Side-chain swaps in a nanobody against an acylphosphatase

The target is an acylphosphatase from Alphaproteobacteria, or possibly one domain of it: MSVRVIVRGHVQGVGFRAWTAATARSYQLSGWVRNRSDGTVEAIFHGDKDDVSAMLEACEDGPLAARVQAIDTETIDSGQIEPGFRQKPTLMTA

The starting binder is a 122-residue nanobody: EVQLQASGGGFVQPGGSLRLSCAASGAIFGPNAVGWFRQAPGKEREFVSAISNFEGVTHYYADSVKGRFTISRDNSKNTVYLQMNSLRAEDTATYYCAWELISPVRGRRRYWGQGTQVTVSS

Backbone model:
């Protein structure tokens, strides 16, 4: 199962990316996480359906310093997701 | 069994200082975030400060306490501290220590200490 998420709220500058990578690895998920210049955090989670679900529940809280207000979730095709979980550079949105 | 013991609360005049401590037993904090939340009567619990070491030591503060509060950690004592300076009436609350454990086996756990009361009043 593969999902793309956009996390909205007070979610940048709070350790969200590092927290996401550590948490996703504990669920044995593949994918990545990055900041977006619009203030959101974007992630891809790929793995077992139950583990993806647990990751999404964890994202509702985020790291201790975060205040998550909304999460947009989209099921996606997993055809190009490499093994492992990584942090990516900030995406500059137009 | 993991337990968090918060201490150091009390009564203080506006402009005064207090230092809160949170000591853990049953586990060491490691790289995971440990920090402080507070709750005043009739209000939601709010984030105050945290310290983590996922990719180096990082300190986090709510906007309302930046410049006045300092979080620090003593790994040899497995204890986190919150130095609270320039205290205001708005800082009156029960302060809770919190620690998040990310399990390598699966799961995320968040532990809470019992609160310690901070009262700022003339």
């Amino acid at each position: 199962m593969s999902v793309r998420v956009i996390v909205r709220g007070h979610v940048q500058g709070v350790g969200f990316r590092a927290w996401t990578a550590a948490t996703a690895r504990s669920y044995q998920l593949s994918g990545w996480v990055r900041n977006r210049s619009d203030g959101t955090v974007e992630a891809i989670f790929h793995g077992d359906k139950d583990d993806v679900s647990a990751m999404l529940e964890a994202c509702e809280d985020g790291p201790l310093a975060a205040r998550v207000q909304a999460i947009d979730t989209e099921t996606i095709d997993s055809g190009q997701i490499e093994p492992g979980f990584r942090q990516k550079p900030t995406l500059m949105t137009a | 069994e993991v337990q968090l013991q918060a201490s150091g609360g009390g009564f203080v005049q506006p402009g005064g200082s207090l230092r809160l401590s949170c000591a853990a037993s049953g586990a060491i904090f490691g790289p995971n975030a440990v920090g402080w939340f507070r709750q005043a009567p009739g209000k939601e619990r709010e984030f105050v400060s945290a310290i983590s070491n996922f990719e180096g030591v990082t300190h986090y503060y709510a906007d309302s306490v930046k410049g006045r509060f300092t979080i620090s950690r003593d790994n040899s004592k497995n204890t986190v501290y919150l130095q609270m300076n320039s205290l205001r009436a708005e800082d009156t609350a029960t302060y809770y220590c919190a620690w998040e454990l990310i399990s390598p086996v699966r799961g995320r756990r968040r532990y809470w200490g019992q609160g310690t009361q901070v009262t700022v009043s003339s």

The site on the target takes in helical residues A18, W19, A22, T23, S26, Y27, A58 and D61, the loop segments G13 to G15 and G62 to A65, and strand residues R67 and Q87. Numbering runs sequentially along each chain, without an antibody scheme. All structures and binding effects here are computed; none has been measured. Each trial modifies the template, meaning the best design up to that point.

Trial 1 is R110W, in CDR3. The arginine hydrogen-bonds to the backbone of target G62 and lies against target L64. Predicted binding is greatly reduced. The variant has no reliable docked position, so one can only infer that a rigid indole is a poor substitute for a flexible side chain with hydrogen-bond donors at its tip.

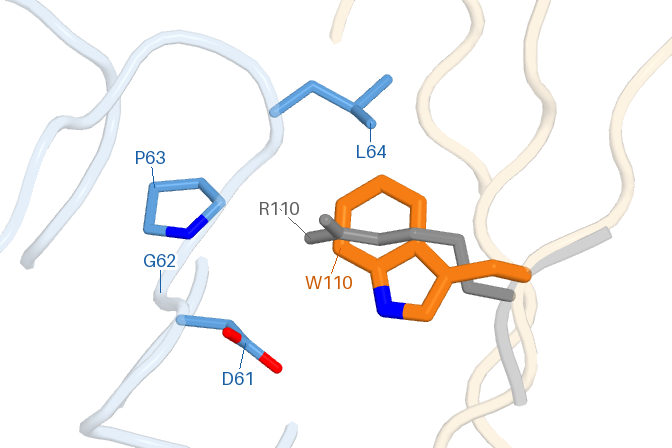
R110W beside target D61 to L64, with the old side chain gray, the new one orange and target residues blue. These views use one predicted model apiece and draw its polar contacts as dashes; the text counts only contacts that most of the models share.

Trial 2 makes the CDR3 swap I102L, where the isoleucine rests on target A22 and T23. The variant comes out behind in the prediction. Leucine touches the same residues, and binder E44 gains a salt bridge to target R67, so the contacts do not explain the loss. The helix surface may simply fit a beta-branched shape better.

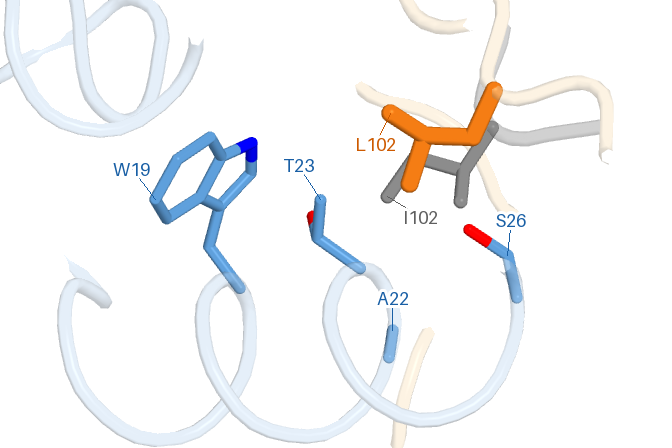
I102L with target W19, A22, T23 and S26.

Trial 3, G35L, changes a CDR1 glycine that only grazes target L64. Computed binding goes down sharply, and the complex cannot be modelled with confidence. The added bulk probably occupies room that L64 needs.

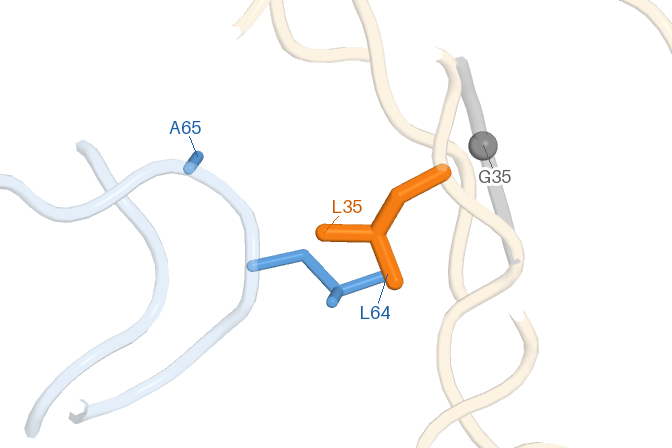
G35L laid onto the earlier design's pose, with target L64 and A65.

Trial 4 tries R110T, replacing the arginine that reaches target G62 and L64. Predicted binding is reduced, and the docking is again uncertain. Threonine is polar but presumably too short to reach the G62 backbone.

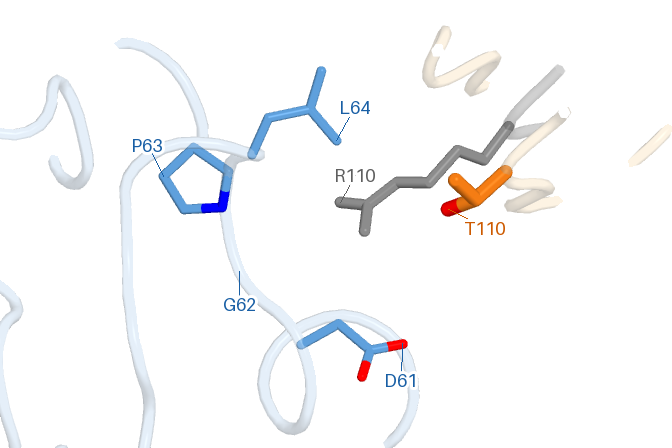
R110T with target D61, G62, P63 and L64.

In trial 5 the swap is G107L, at a CDR3 glycine that brushes target S26 and Y27. Predicted binding is essentially unchanged, and the template stays. The leucine finds no lasting partner. Binder I102 picks up target W19, and binder R106 picks up target Y27 and D51, to no net benefit.

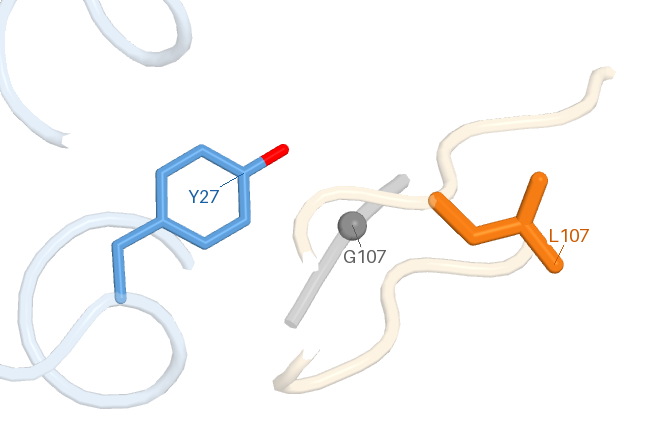
G107L near target Y27.

Trial 6 is A33G, which removes a CDR1 methyl group that presses on target L64. The variant comes out ahead in the prediction and becomes the template. Glycine scarcely contacts L64, so the gain may come from letting that leucine settle more comfortably, or from extra freedom in the binder's backbone.

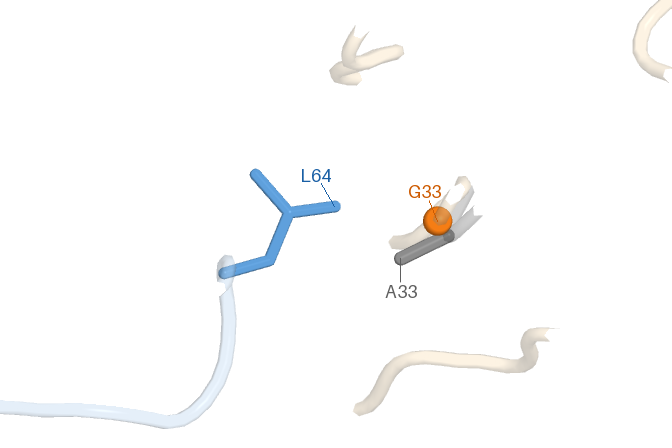
A33G beside target L64.

Trial 7, G35A, adds a methyl where the glycine just skims target L64. Computed binding goes down by a wide margin. The alanine does meet L64, as does binder E100, but binder A50 loses L64 and binder F54 loses target W19. Even a methyl seems enough to shift the leucine in its pocket, which fits the result with G35L.

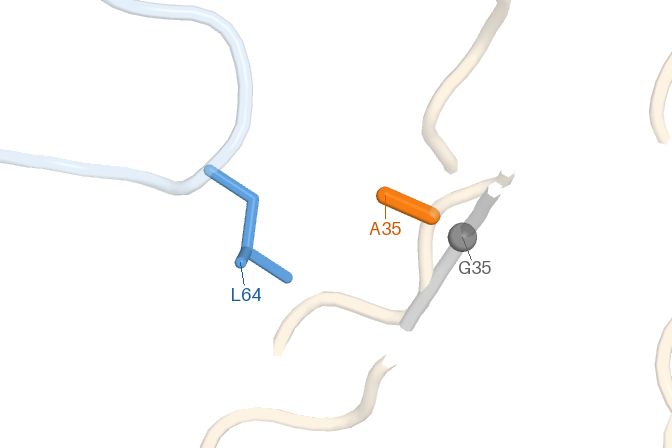
G35A beside target L64.

Trial 8 makes G107M, at a glycine now in only faint contact with target Y27. The prediction leaves the variant level with the template, which is retained. Methionine hardly touches Y27 either. This position appears to sit at the rim, where a hydrophobic side chain has little to bury itself against.

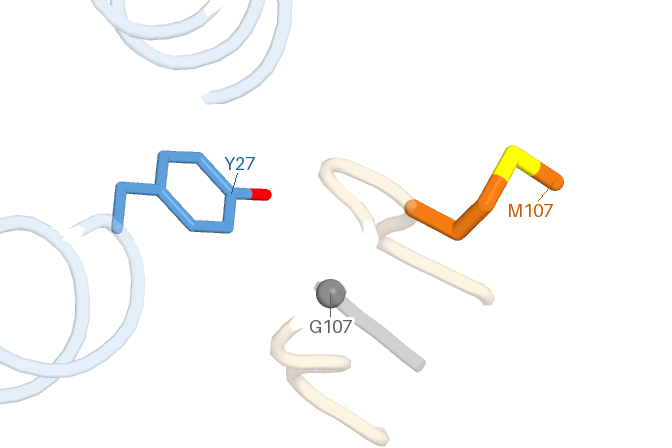
G107M near target Y27.

Trial 9 puts G33V at the glycine lying just off target L64. The variant falls far behind in the prediction. Valine and binder A98 both contact L64, while binder A50 loses it and binder Y60 loses target A65. As at position 35, the extra bulk probably pushes the target loop out of its preferred seat.

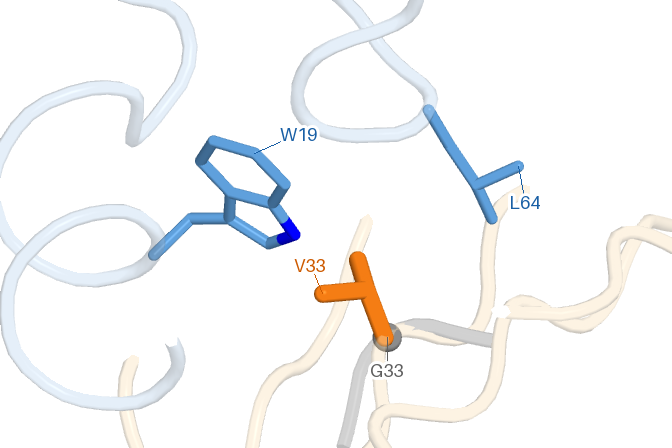
G33V with target W19 and L64.

Trial 10 is A50R, in CDR2, where the alanine sits against target L64. Predicted binding is much reduced, and no dependable pose emerges. A long, charged side chain is likely hard to accommodate beside a buried leucine.

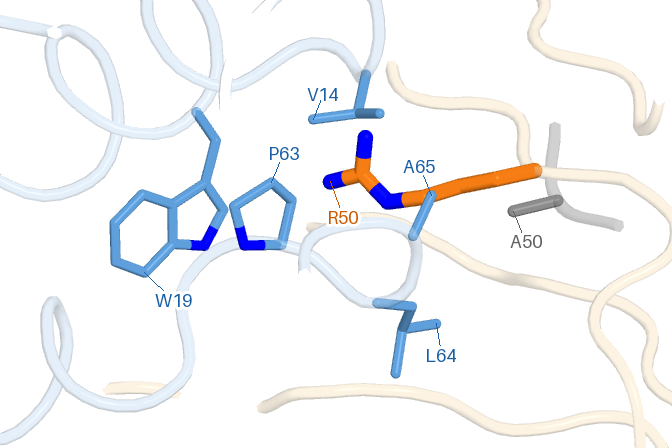
A50R among target V14, W19, P63, L64 and A65.

Trial 11 combines two CDR3 swaps, E100N and R108H. The glutamate hydrogen-bonds to target W19 and leans on it, while the arginine lies along target W19, A58 and D61 and forms a salt bridge with D61. Predicted binding is improved, and both swaps enter the template. N100 now hydrogen-bonds to the backbone of target G62 and touches L64. H108 keeps W19 and A58, gives up the salt bridge and makes a hydrogen bond involving backbone with target Y27. A neutral amide may suit the pocket's edge better than a carboxylate, and a histidine ring may lie well against W19, but neither swap can be credited alone.

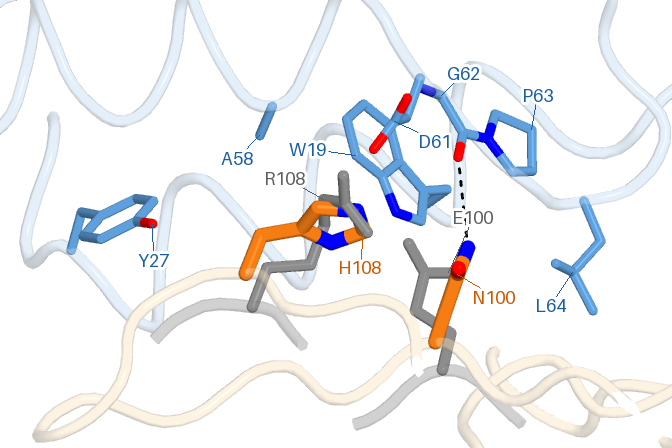
E100N and R108H with target W19, Y27, A58 and D61 to L64.

Trial 12, F29S, changes a CDR1 phenylalanine that has no consistent contact with the target. Computed binding goes up, and the serine is carried forward. It makes no contact itself, but binder E44 gains a salt bridge to target R67 and binder H108 a hydrogen bond to target D61, while binder Y60 loses target G15. The effect is presumably indirect, perhaps through the shape of CDR1.

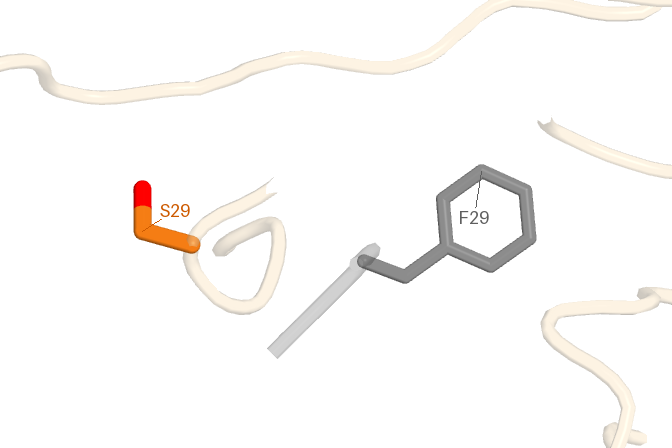
F29S, with the old binder laid onto the new pose and no target residue near enough to draw.

Trial 13 is R110K. In this template the arginine lies on target D61 and L64 and hydrogen-bonds to the G62 backbone. The variant comes out behind in the prediction. Lysine keeps the packing and forms a salt bridge with D61, but the G62 bond goes, as does the bond from binder H108 to D61. Positive charge alone is apparently not enough, and the reach and geometry of the guanidinium seem to matter.

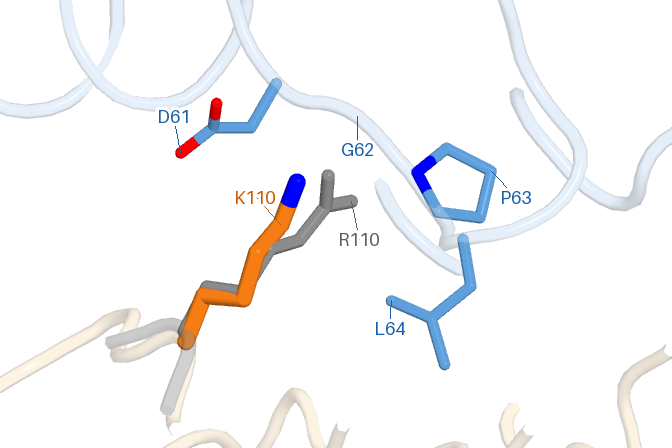
R110K with target D61, G62, P63 and L64.

Trial 14 tries G33S, at the glycine that grazes target L64. Predicted binding is reduced. Serine also makes little contact with L64; binder Y60 regains target G15, and binder H108 loses its hydrogen bond to target D61. Along with alanine and valine, this suggests that even a small side chain here disturbs the fit.

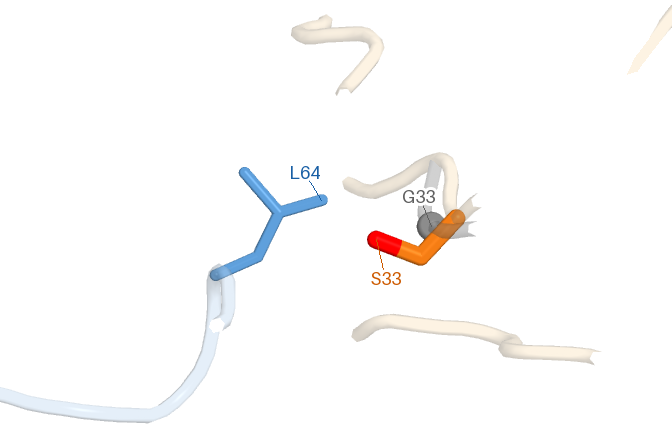
G33S beside target L64.

Trial 15 pairs G33A with R110N. The glycine lightly touches target L64, and the arginine engages target D61, G62 and L64. Computed binding goes down steeply. A33 presses on L64, while N110 hardly reaches D61 or L64. The hydrogen bonds from binder N100 to G62 and binder H108 to D61 disappear, although binder P31 gains target A22 and binder Y60 gains target G15. Earlier trials make both swaps suspect, but their shares cannot be separated.

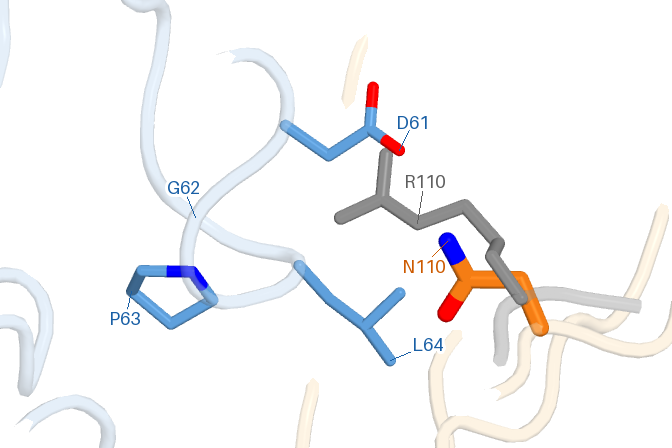
R110N with target D61, G62, P63 and L64.

Trial 16, A50S, adds a hydroxyl to the alanine that rests on target L64. Predicted binding is about the same, and the template keeps alanine. Serine preserves the L64 contact, probably because it is so close in size.

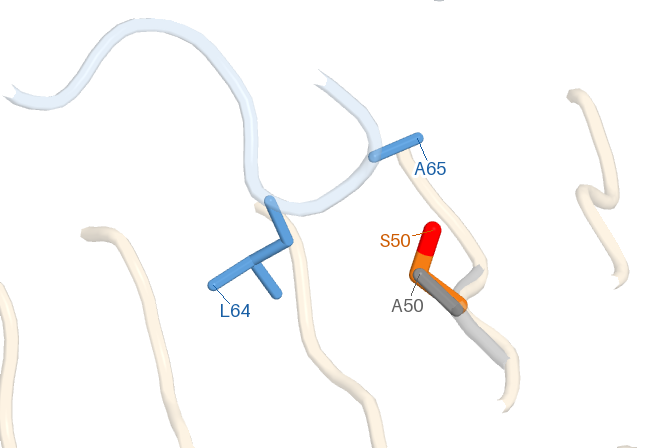
A50S with target L64 and A65.

Trial 17 makes G33S and A50G together, at the glycine that skims target L64 and the alanine that supports it. The variant comes out far behind in the prediction. S33 now contacts L64, G50 has no steady partner, and the links from binder E44 to target R67 and binder H108 to target D61 are lost. G33S alone cost less, which suggests that removing the methyl at 50 adds to the damage, at least alongside S33.

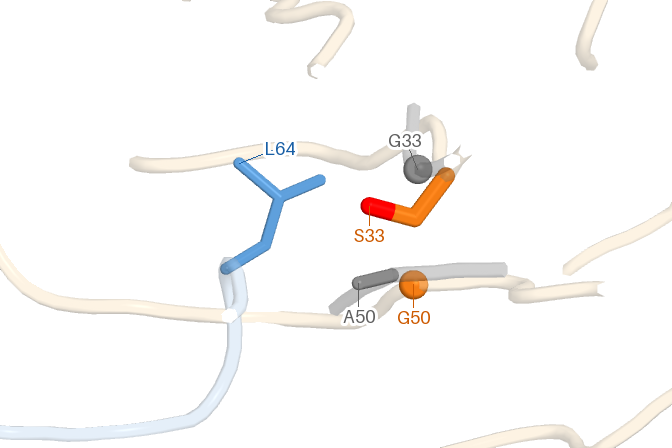
G33S and A50G around target L64.

Trial 18 is A50F, again at the alanine against target L64. Predicted binding is greatly reduced. The ring contacts target P63 and L64, and binder Y60 trades target A65 for G15, but binder E44 loses target R67 and binder I102 loses target A22. The ring likely props the partners apart, at a cost spread across the interface.

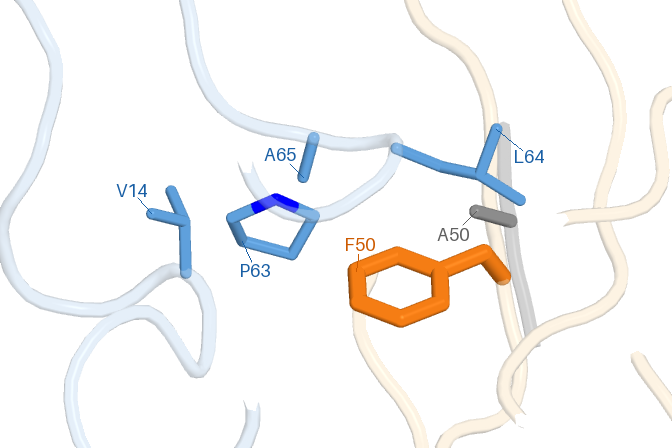
A50F among target V14, P63, L64 and A65.

The best design overall is the template from trial 12, carrying F29S, A33G, E100N and R108H. It is far ahead of the start in predicted binding, and its interface is modelled with confidence.

Its sequence is: EVQLQASGGGFVQPGGSLRLSCAASGAISGPNGVGWFRQAPGKEREFVSAISNFEGVTHYYADSVKGRFTISRDNSKNTVYLQMNSLRAEDTATYYCAWNLISPVRGHRRYWGQGTQVTVSS

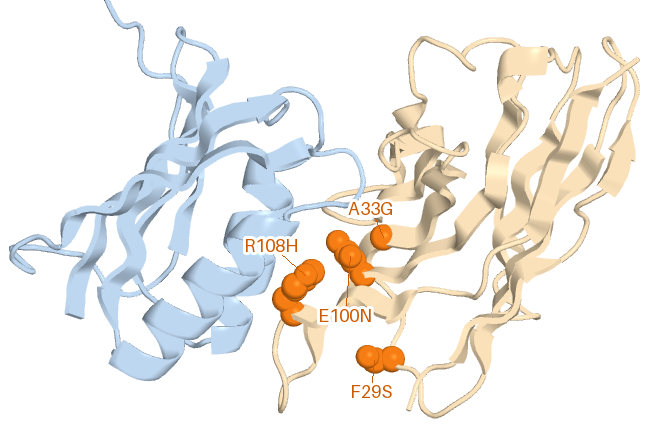
The whole final complex, with the target pale blue, the binder pale orange and side chains that differ from the start as orange spheres.

The predictions favor, above all, a pocket that fits target L64. Binder F37, F47, A50, N100 and R110 line it, with glycines at 33 and 35 leaving room. Position 50 wants a small side chain, alanine or serine. Arginine is preferred at 110, where it bonds to the target's G62 backbone, and N100 with H108 is favored as a pair for engaging that backbone, W19 and D61. On the target's A22 and T23, isoleucine at 102 is preferred to leucine. The aromatic binder residues F54 and Y60 cover the target's helix and loops, while binder E44 and E55 pair with target R67 and Q87, though none of these four was varied. Away from the contacts, serine at 29 is preferred to phenylalanine, and hydrophobic bulk at 107 brings nothing. The swaps to avoid are those that crowd L64 or replace R110, even when they add contacts of their own.